Changes to a minibinder against the Neisseria ribonuclease P protein

The target, the protein component of Neisseria ribonuclease P: MQVLQSDINPYGHARLGLVVGKKAAKRANERNYMKRVIREWFRCHKNELPPRDFVVRVKQRFDRSSFTEARRELAQLMLSQKS

The starting binder, 72 residues long: PPPPRLEVFVVDDDDGRPYVYAAAFDGDGEPLGLRRVPASAASKLMRYAEKNDGRVSPEEFDRLFREFRVVE

Folding the sequences together gives this model.
Amino acid sequence: MQVLQSDINPYGHARLGLVVGKKAAKRANERNYMKRVIREWFRCHKNELPPRDFVVRVKQRFDRSSFTEARRELAQLMLSQKS
Amino acid sequence: PPPPRLEVFVVDDDDGRPYVYAAAFDGDGEPLGLRRVPASAASKLMRYAEKNDGRVSPEEFDRLFREFRVVE
């Protein structure tokens, strides 16, 4: 996964944008699964994030067998500013 | 030094409304910035990125990124 950040946004809270293209997964249900996992993570952690726009780009498909690894990577990329 | 590269993204937010962002990267692939692009400019920027494989001269990069930069 890749995470890109804007400057401070005018909305006062973190916002999420998703890029899950056909290069990551050809099937729509696979793309929707990955979007849901990322949105759920964001919903649970948005209060820990600065008021910036975050664009999460999925480069490689992840699924239920790699769910834990994908969430760990996402947490590291989204929260790396603190470490 | 390698020229900066521009990529354009159509992203969905939680309400399903698409937005267009432009991200700039240096020659080493390090992000230089991310800006939301207004819908009126999105087609031009997407065409430019496709046509030029995202590669631009320093002058074109500065012109294009500034021209399409939106502060919200």

The site spans a sheet and an adjoining helical surface. The target's strands present hydrophobic Leu4, Val19 and Val55 among charged Arg15, Asp53 and Arg57, while the helical part carries Phe42 and basic Lys35, Arg39 and Lys46.

Nothing here is measured in the lab; structures and outcomes alike are computed. Each variant is compared with its parent, the best design so far.

1. Binder Asp12 to Glu and Ala23 to Val probably give a weaker binder than the parent. Neither this variant nor the starting design is placed reliably on the target, so contacts offer no explanation.

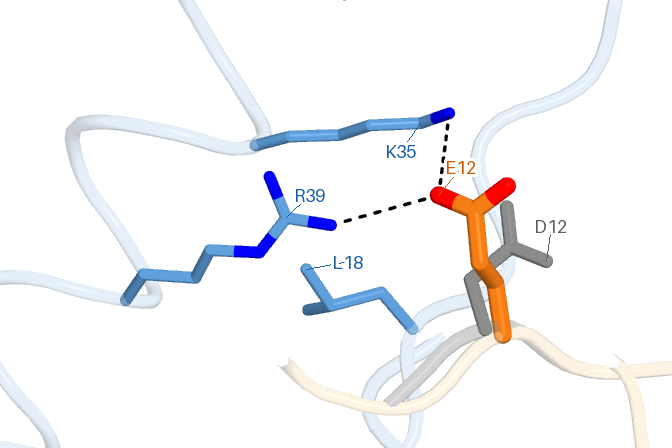
Asp12 to Glu, with the old side chain gray, the new one orange, and target Leu18, Lys35 and Arg39 blue. Only one of the repeated predictions is pictured each time, with dashes for its possible hydrogen bonds; the text counts only contacts that most of the models share.

2. For binder Val11 to Phe with Glu72 to Arg, the prediction is looser binding. One adds bulk and the other reverses a charge, but with the placement still uncertain, neither can be blamed.

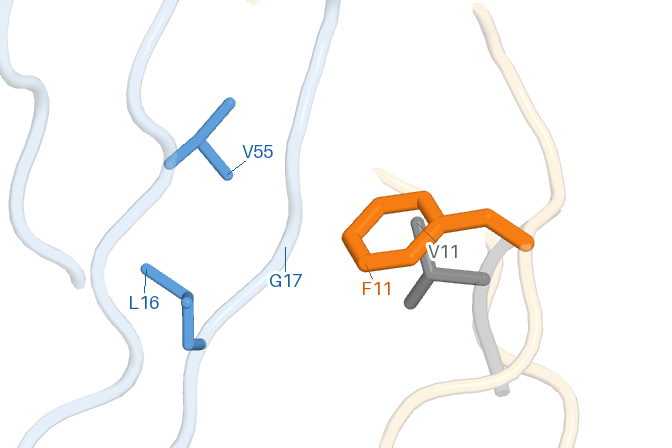
Val11 to Phe by target Leu16, Gly17 and Val55, with the old binder superposed on the new.

3. With binder Asp12 to Val, Pro31 to Phe and Glu72 to Asp, the modelled hold loosens. Again there is no dependable complex to interpret.

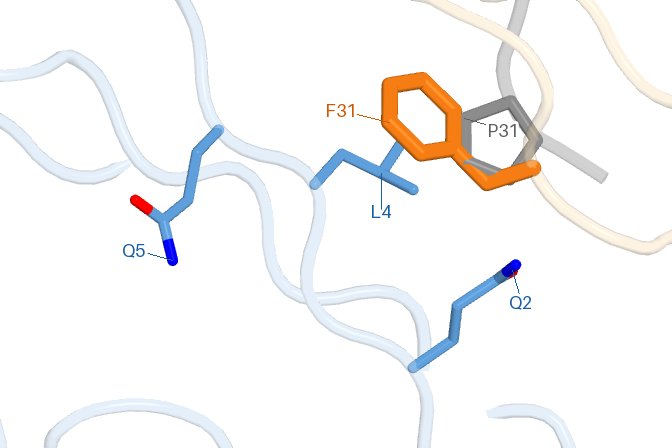
Pro31 to Phe by target Gln2, Leu4 and Gln5, with the binders superposed.

4. Binder Asp12 to Asn, Ala23 to His and Leu34 to Ile are predicted to weaken binding. These strand changes leave the docking unresolved, and the starting design remains the parent.

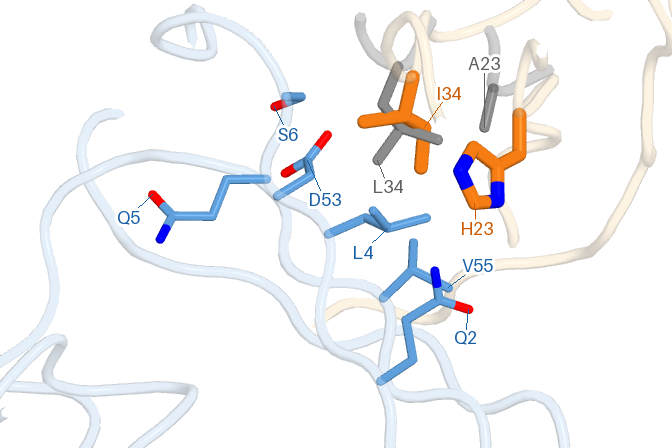
Leu34 to Ile and Ala23 to His by target Leu4, Gln5, Ser6 and Val55.

5. For binder Tyr19 to Arg, the prediction is tighter binding, and this becomes the parent. The binder now has a credible placement, with Arg19, on its second strand, resting against target Pro10. The gain belongs to this change, though the contacts hardly explain it: the new positive charge lies near target Arg15.

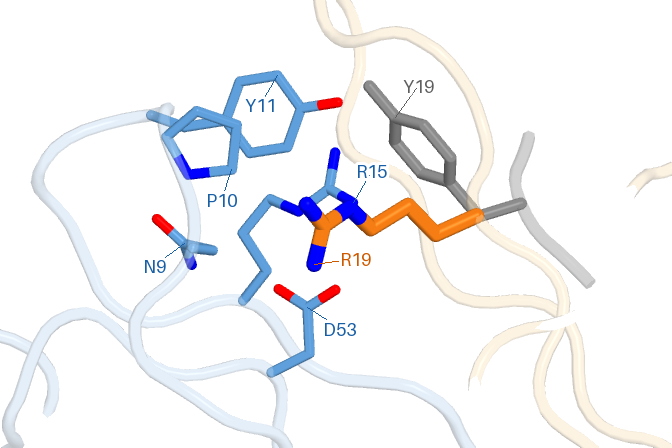
Tyr19 to Arg by target Pro10, Arg15 and Asp53, with the binders superposed.

6. With binder Phe9 to Leu and Glu30 to Asp, the computed hold tightens, and both are kept. On the first strand, Phe9 lies against target Val19, Val55 and Arg57, whereas Leu9 only grazes Leu4, Val55 and Arg57. Binder position 30 makes no lasting contact either way. Binder Arg19 gains a salt bridge to target Asp53, so perhaps the smaller leucine lets the sheet settle differently.

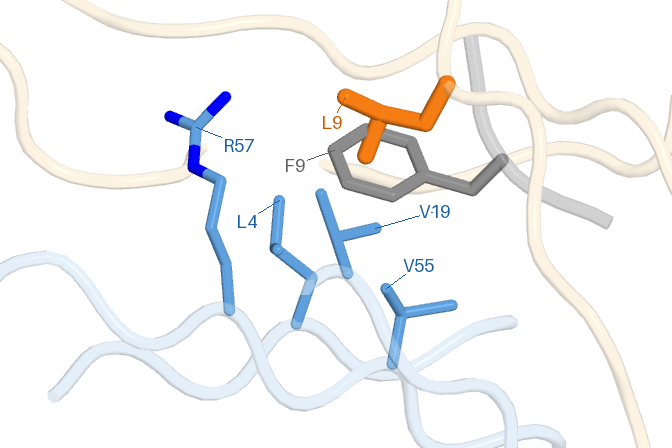
Phe9 to Leu by target Leu4, Val19, Val55 and Arg57.

7. Binder Asp14 to Glu and Glu72 to Gln are expected to strengthen binding, and both carry forward. Loop residue Asp14 only brushes target Leu16. Glu14, a methylene longer, lies against target Leu16 and Phe42, hydrogen bonds to the Leu16 backbone and forms a salt bridge with Lys46. The backbones of binder Asp13 and Glu14 also bond to target Arg39. Since Gln72 merely skims target Pro10 and Tyr11, the extra reach at 14 is the likelier cause.

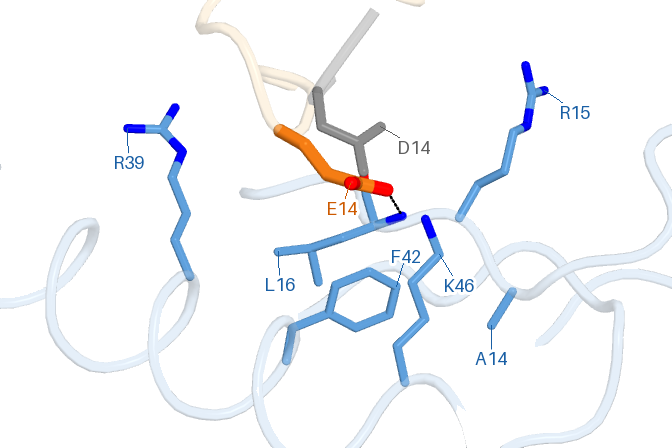
Asp14 to Glu by target Leu16, Arg39, Phe42 and Lys46.

8. For binder Asp12 to Gln with Glu14 to Asp, the model suggests looser binding. The parent's Asp12 pairs backbone to backbone with target Leu18 and makes a salt bridge to Lys35. Neither replacement keeps a stable contact, and binder Val11 loses its packing against target Val19 and Val55. New contacts from binder Phe25 to target Gln2 and binder Arg36 to target Tyr11 apparently do not compensate.

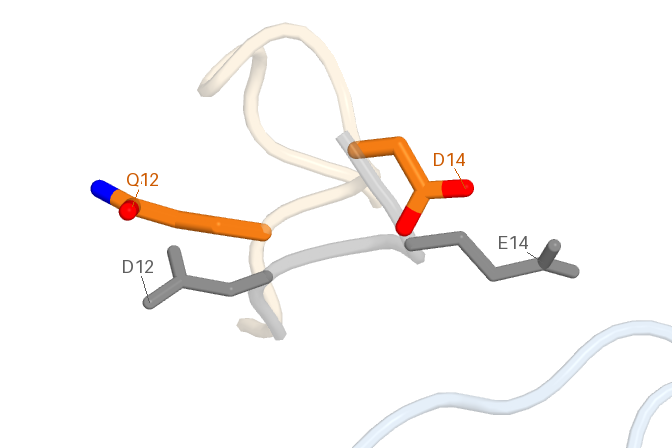
Glu14 to Asp and Asp12 to Gln in the superposed binders, with no target residue near enough to draw.

9. With binder Asp12 to Val and Tyr21 to Val, the predicted hold loosens sharply. Val12 keeps the backbone bond to target Leu18 but has no charge for Lys35. On the second strand, Tyr21 hydrogen bonds to target Asp53 and covers it and Val55, while Val21 scarcely reaches Val55. Binder Glu14 also loses its hydrogen bonds, so the cost seems spread across the interface.

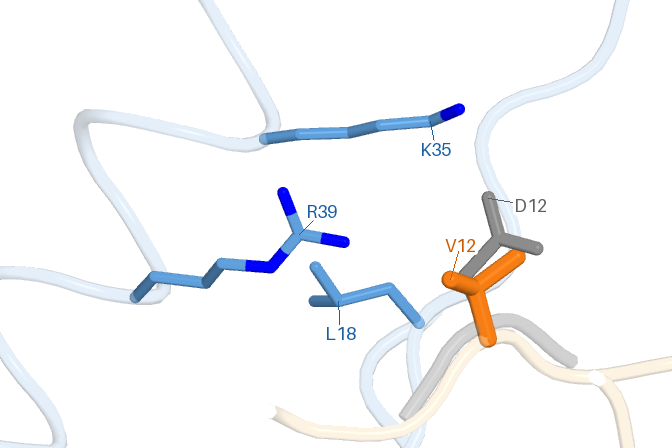
Asp12 to Val by target Leu18, Lys35 and Arg39.

10. Binder Ala24 to Leu, Pro38 to Ser and Pro58 to Glu give a stronger predicted binder, which becomes the parent. None of these positions steadily touches the target, before or after. Binder Leu9 now sits against target Leu4, suggesting an indirect adjustment that cannot be assigned to any one change.

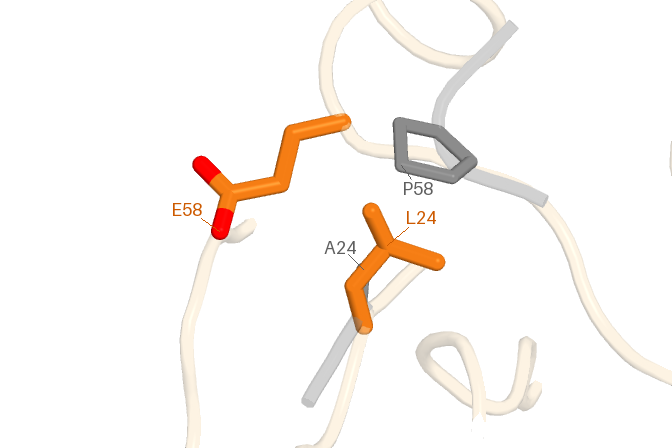
Ala24 to Leu and Pro58 to Glu, with no target residue near enough to draw.

11. For binder Glu14 to Asp with Lys51 to Arg, binding is computed to be looser. Helical position 51 stays off the interface. Asp14 only grazes target Leu16, Arg39 and Phe42, giving up glutamate's hydrogen bonds and packing. The charge is conserved, so length is probably what matters.

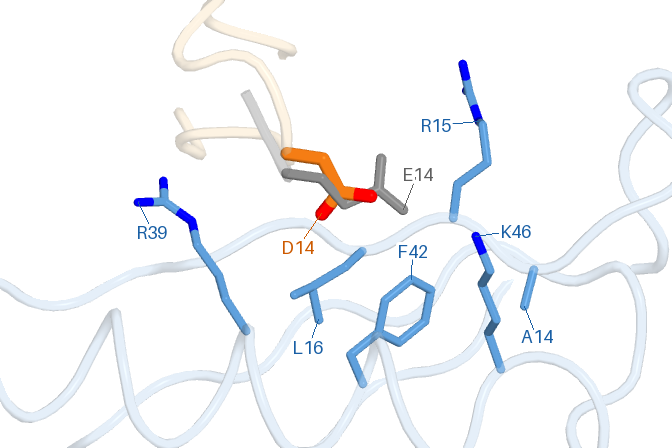
Glu14 to Asp by target Leu16, Arg39, Phe42 and Lys46.

12. With binder Pro3 to Leu, Pro4 to Phe and Gly33 to Arg, the modelled hold tightens, and all are kept. Positions 3 and 4 make no lasting contact in either design. Arg33, on the third strand, just reaches target Asp7, which glycine does not. Charge attraction may help, but so light a contact explains little.

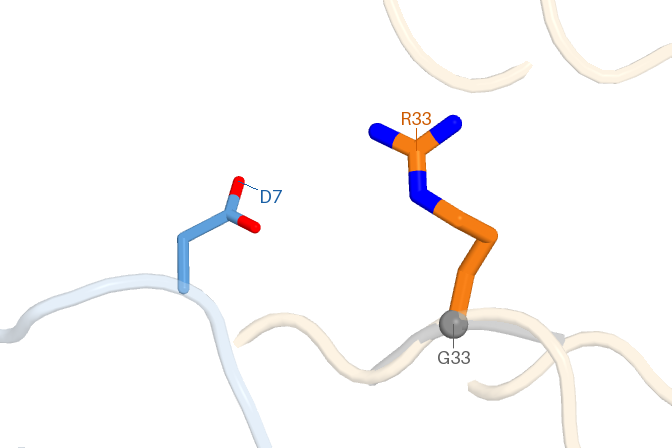
Gly33 to Arg by target Asp7.

13. Binder Asp12 to Asn, Tyr21 to Glu and Arg36 to Asn are predicted to give a far weaker binder. Reliable placement is lost, leaving only chemistry to argue from. Asn12 lacks the charge for target Lys35, and Glu21 would put an acid beside target Asp53. Any relief from removing binder Arg36, which lies near target Arg15, seems insufficient.

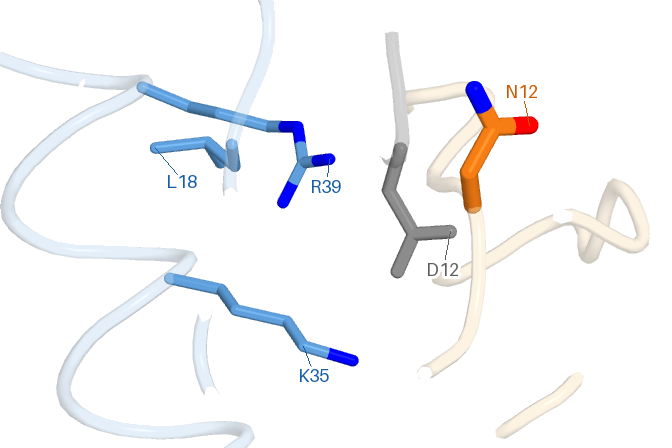
Asp12 to Asn by target Leu18, Lys35 and Arg39.

14. For binder Asp12 to Glu alone, predicted binding is about level with the parent, which stays. Glu12 preserves the backbone bond to target Leu18 and the salt bridge to Lys35, lies along that lysine and adds a bridge to Arg39. Binder Glu14 loses its backbone bond to that arginine, possibly cancelling the gain. Either acid appears to suit position 12.

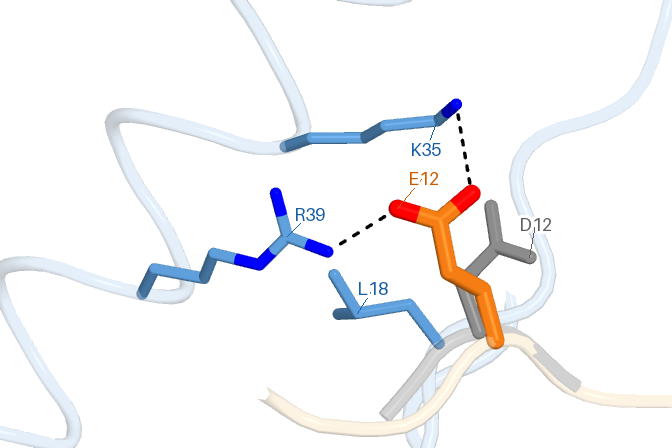
Asp12 to Glu by target Leu18, Lys35 and Arg39.

15. With binder Glu7 to Asp, Gly16 to Ala and Leu34 to Phe, the computed hold loosens greatly. Asp7 retains the salt bridge to target Arg57, and Phe34, like leucine, covers target Leu4, Gln5, Ser6 and Val55. Ala16 loses glycine's light touch on target Arg39, and nearby binder residues 12, 13 and 14 lose bonds to target Lys35, Arg39 and Leu16, respectively. Glycine may allow a backbone shape this region needs, though that change is not isolated.

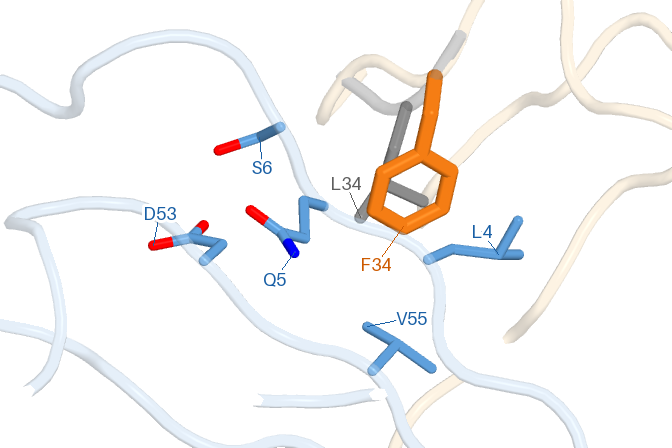
Leu34 to Phe by target Leu4, Gln5, Ser6 and Val55.

16. Binder Asp12 to Met, Glu14 to Tyr and Arg36 to Trp are expected to weaken binding. Met12 keeps the backbone bond to target Leu18. Tyr14 pairs its backbone with target Leu16 and leans on Arg39 and Phe42, while Trp36 rests on target Tyr11 and Arg15. The salt bridges to target Lys35 and Lys46 disappear, and aromatic packing seems a poor exchange for them.

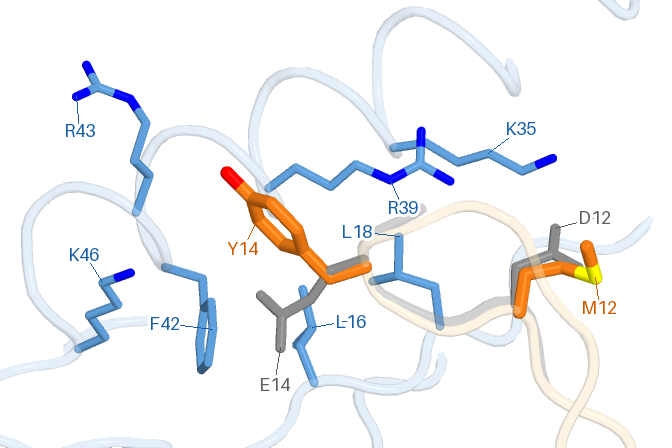
Glu14 to Tyr and Asp12 to Met by target Leu16, Leu18, Lys35, Arg39, Phe42 and Lys46.

17. For binder Leu9 to Ile, Ala23 to Pro and Leu34 to Met, the prediction is much looser binding. Ile9 only skims target Leu4, against which Pro23 now sits more closely than alanine. Met34 keeps leucine's contacts and adds a backbone bond to target Gln5. However, binder Asp12 loses target Leu18 and Lys35, and binder Val11 loses target Val19. Proline lacks an amide hydrogen for strand pairing and may distort the binder's sheet.

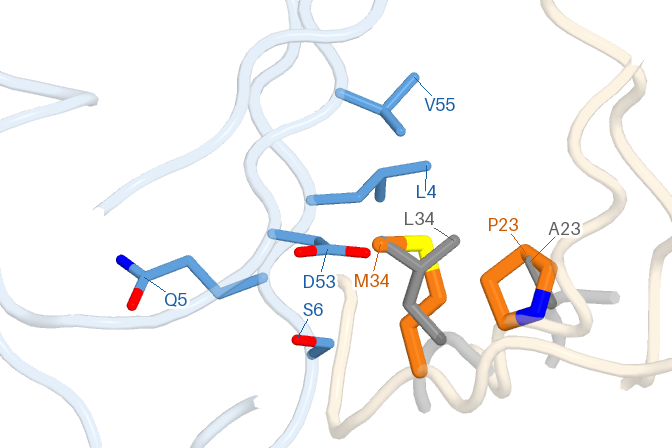
Leu34 to Met and Ala23 to Pro by target Leu4, Gln5, Ser6 and Val55.

18. With binder Asp12 to Val and Glu14 to Asp, the modelled hold loosens. Val12 merely brushes target Gly17 and Leu18, Asp14 has no stable contact, and binder Asp13 loses its backbone bond to target Arg39. Removing one acid and shortening the other apparently releases this segment from the basic surface.

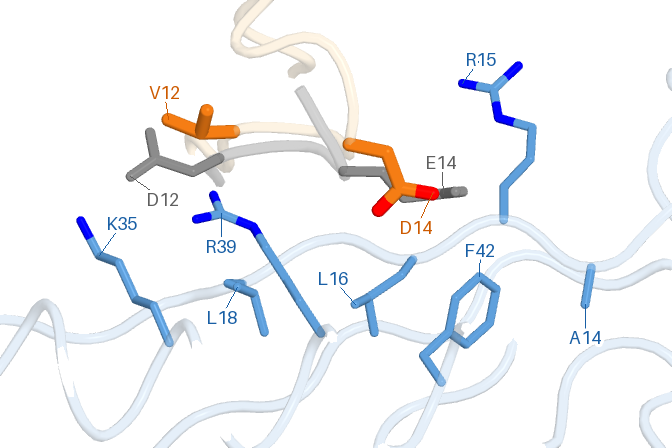
Glu14 to Asp and Asp12 to Val by target Leu16, Leu18, Lys35, Arg39 and Phe42.

The best design is variant 12, predicted to bind far better than the start through a confidently modelled interface: PPLFRLEVLVVDDEDGRPRVYAALFDGDGDPLRLRRVSASAASKLMRYAEKNDGRVSEEEFDRLFREFRVVQ

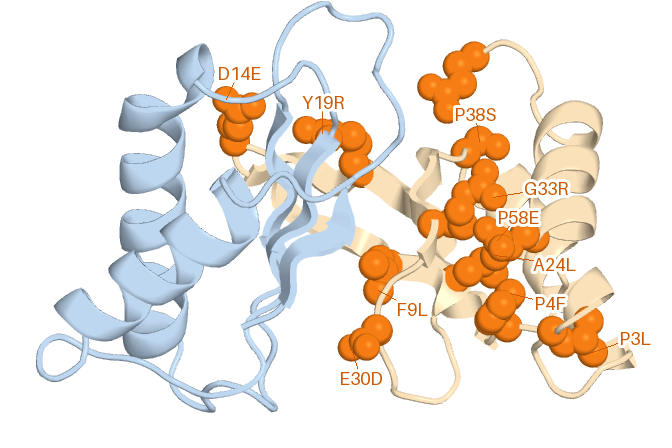
The final complex, with the target pale blue, the binder pale orange and side chains that differ from the start as orange spheres.

The predictions favor acids facing the target's basic helical surface. Binder position 12 takes Asp or Glu, meeting target Lys35 while its backbone pairs with Leu18. Binder position 14 does best with Glu, long enough to reach target Leu16, Phe42 and Lys46.

Across the sheet, they favor binder Arg19 and Tyr21 at target Asp53, and moderately sized hydrophobic residues, binder Leu9, Val11 and Leu34, over target Leu4, Val19 and Val55. Salt bridges from binder Glu7 to target Arg57 and binder Arg35 to target Asp7 accompany this packing.

They disfavor neutralizing binder position 12, shortening Glu14, replacing Tyr21 or Gly16, and putting proline in the second strand. These cautions all come from combined changes, with those at 12 and 14 recurring most often.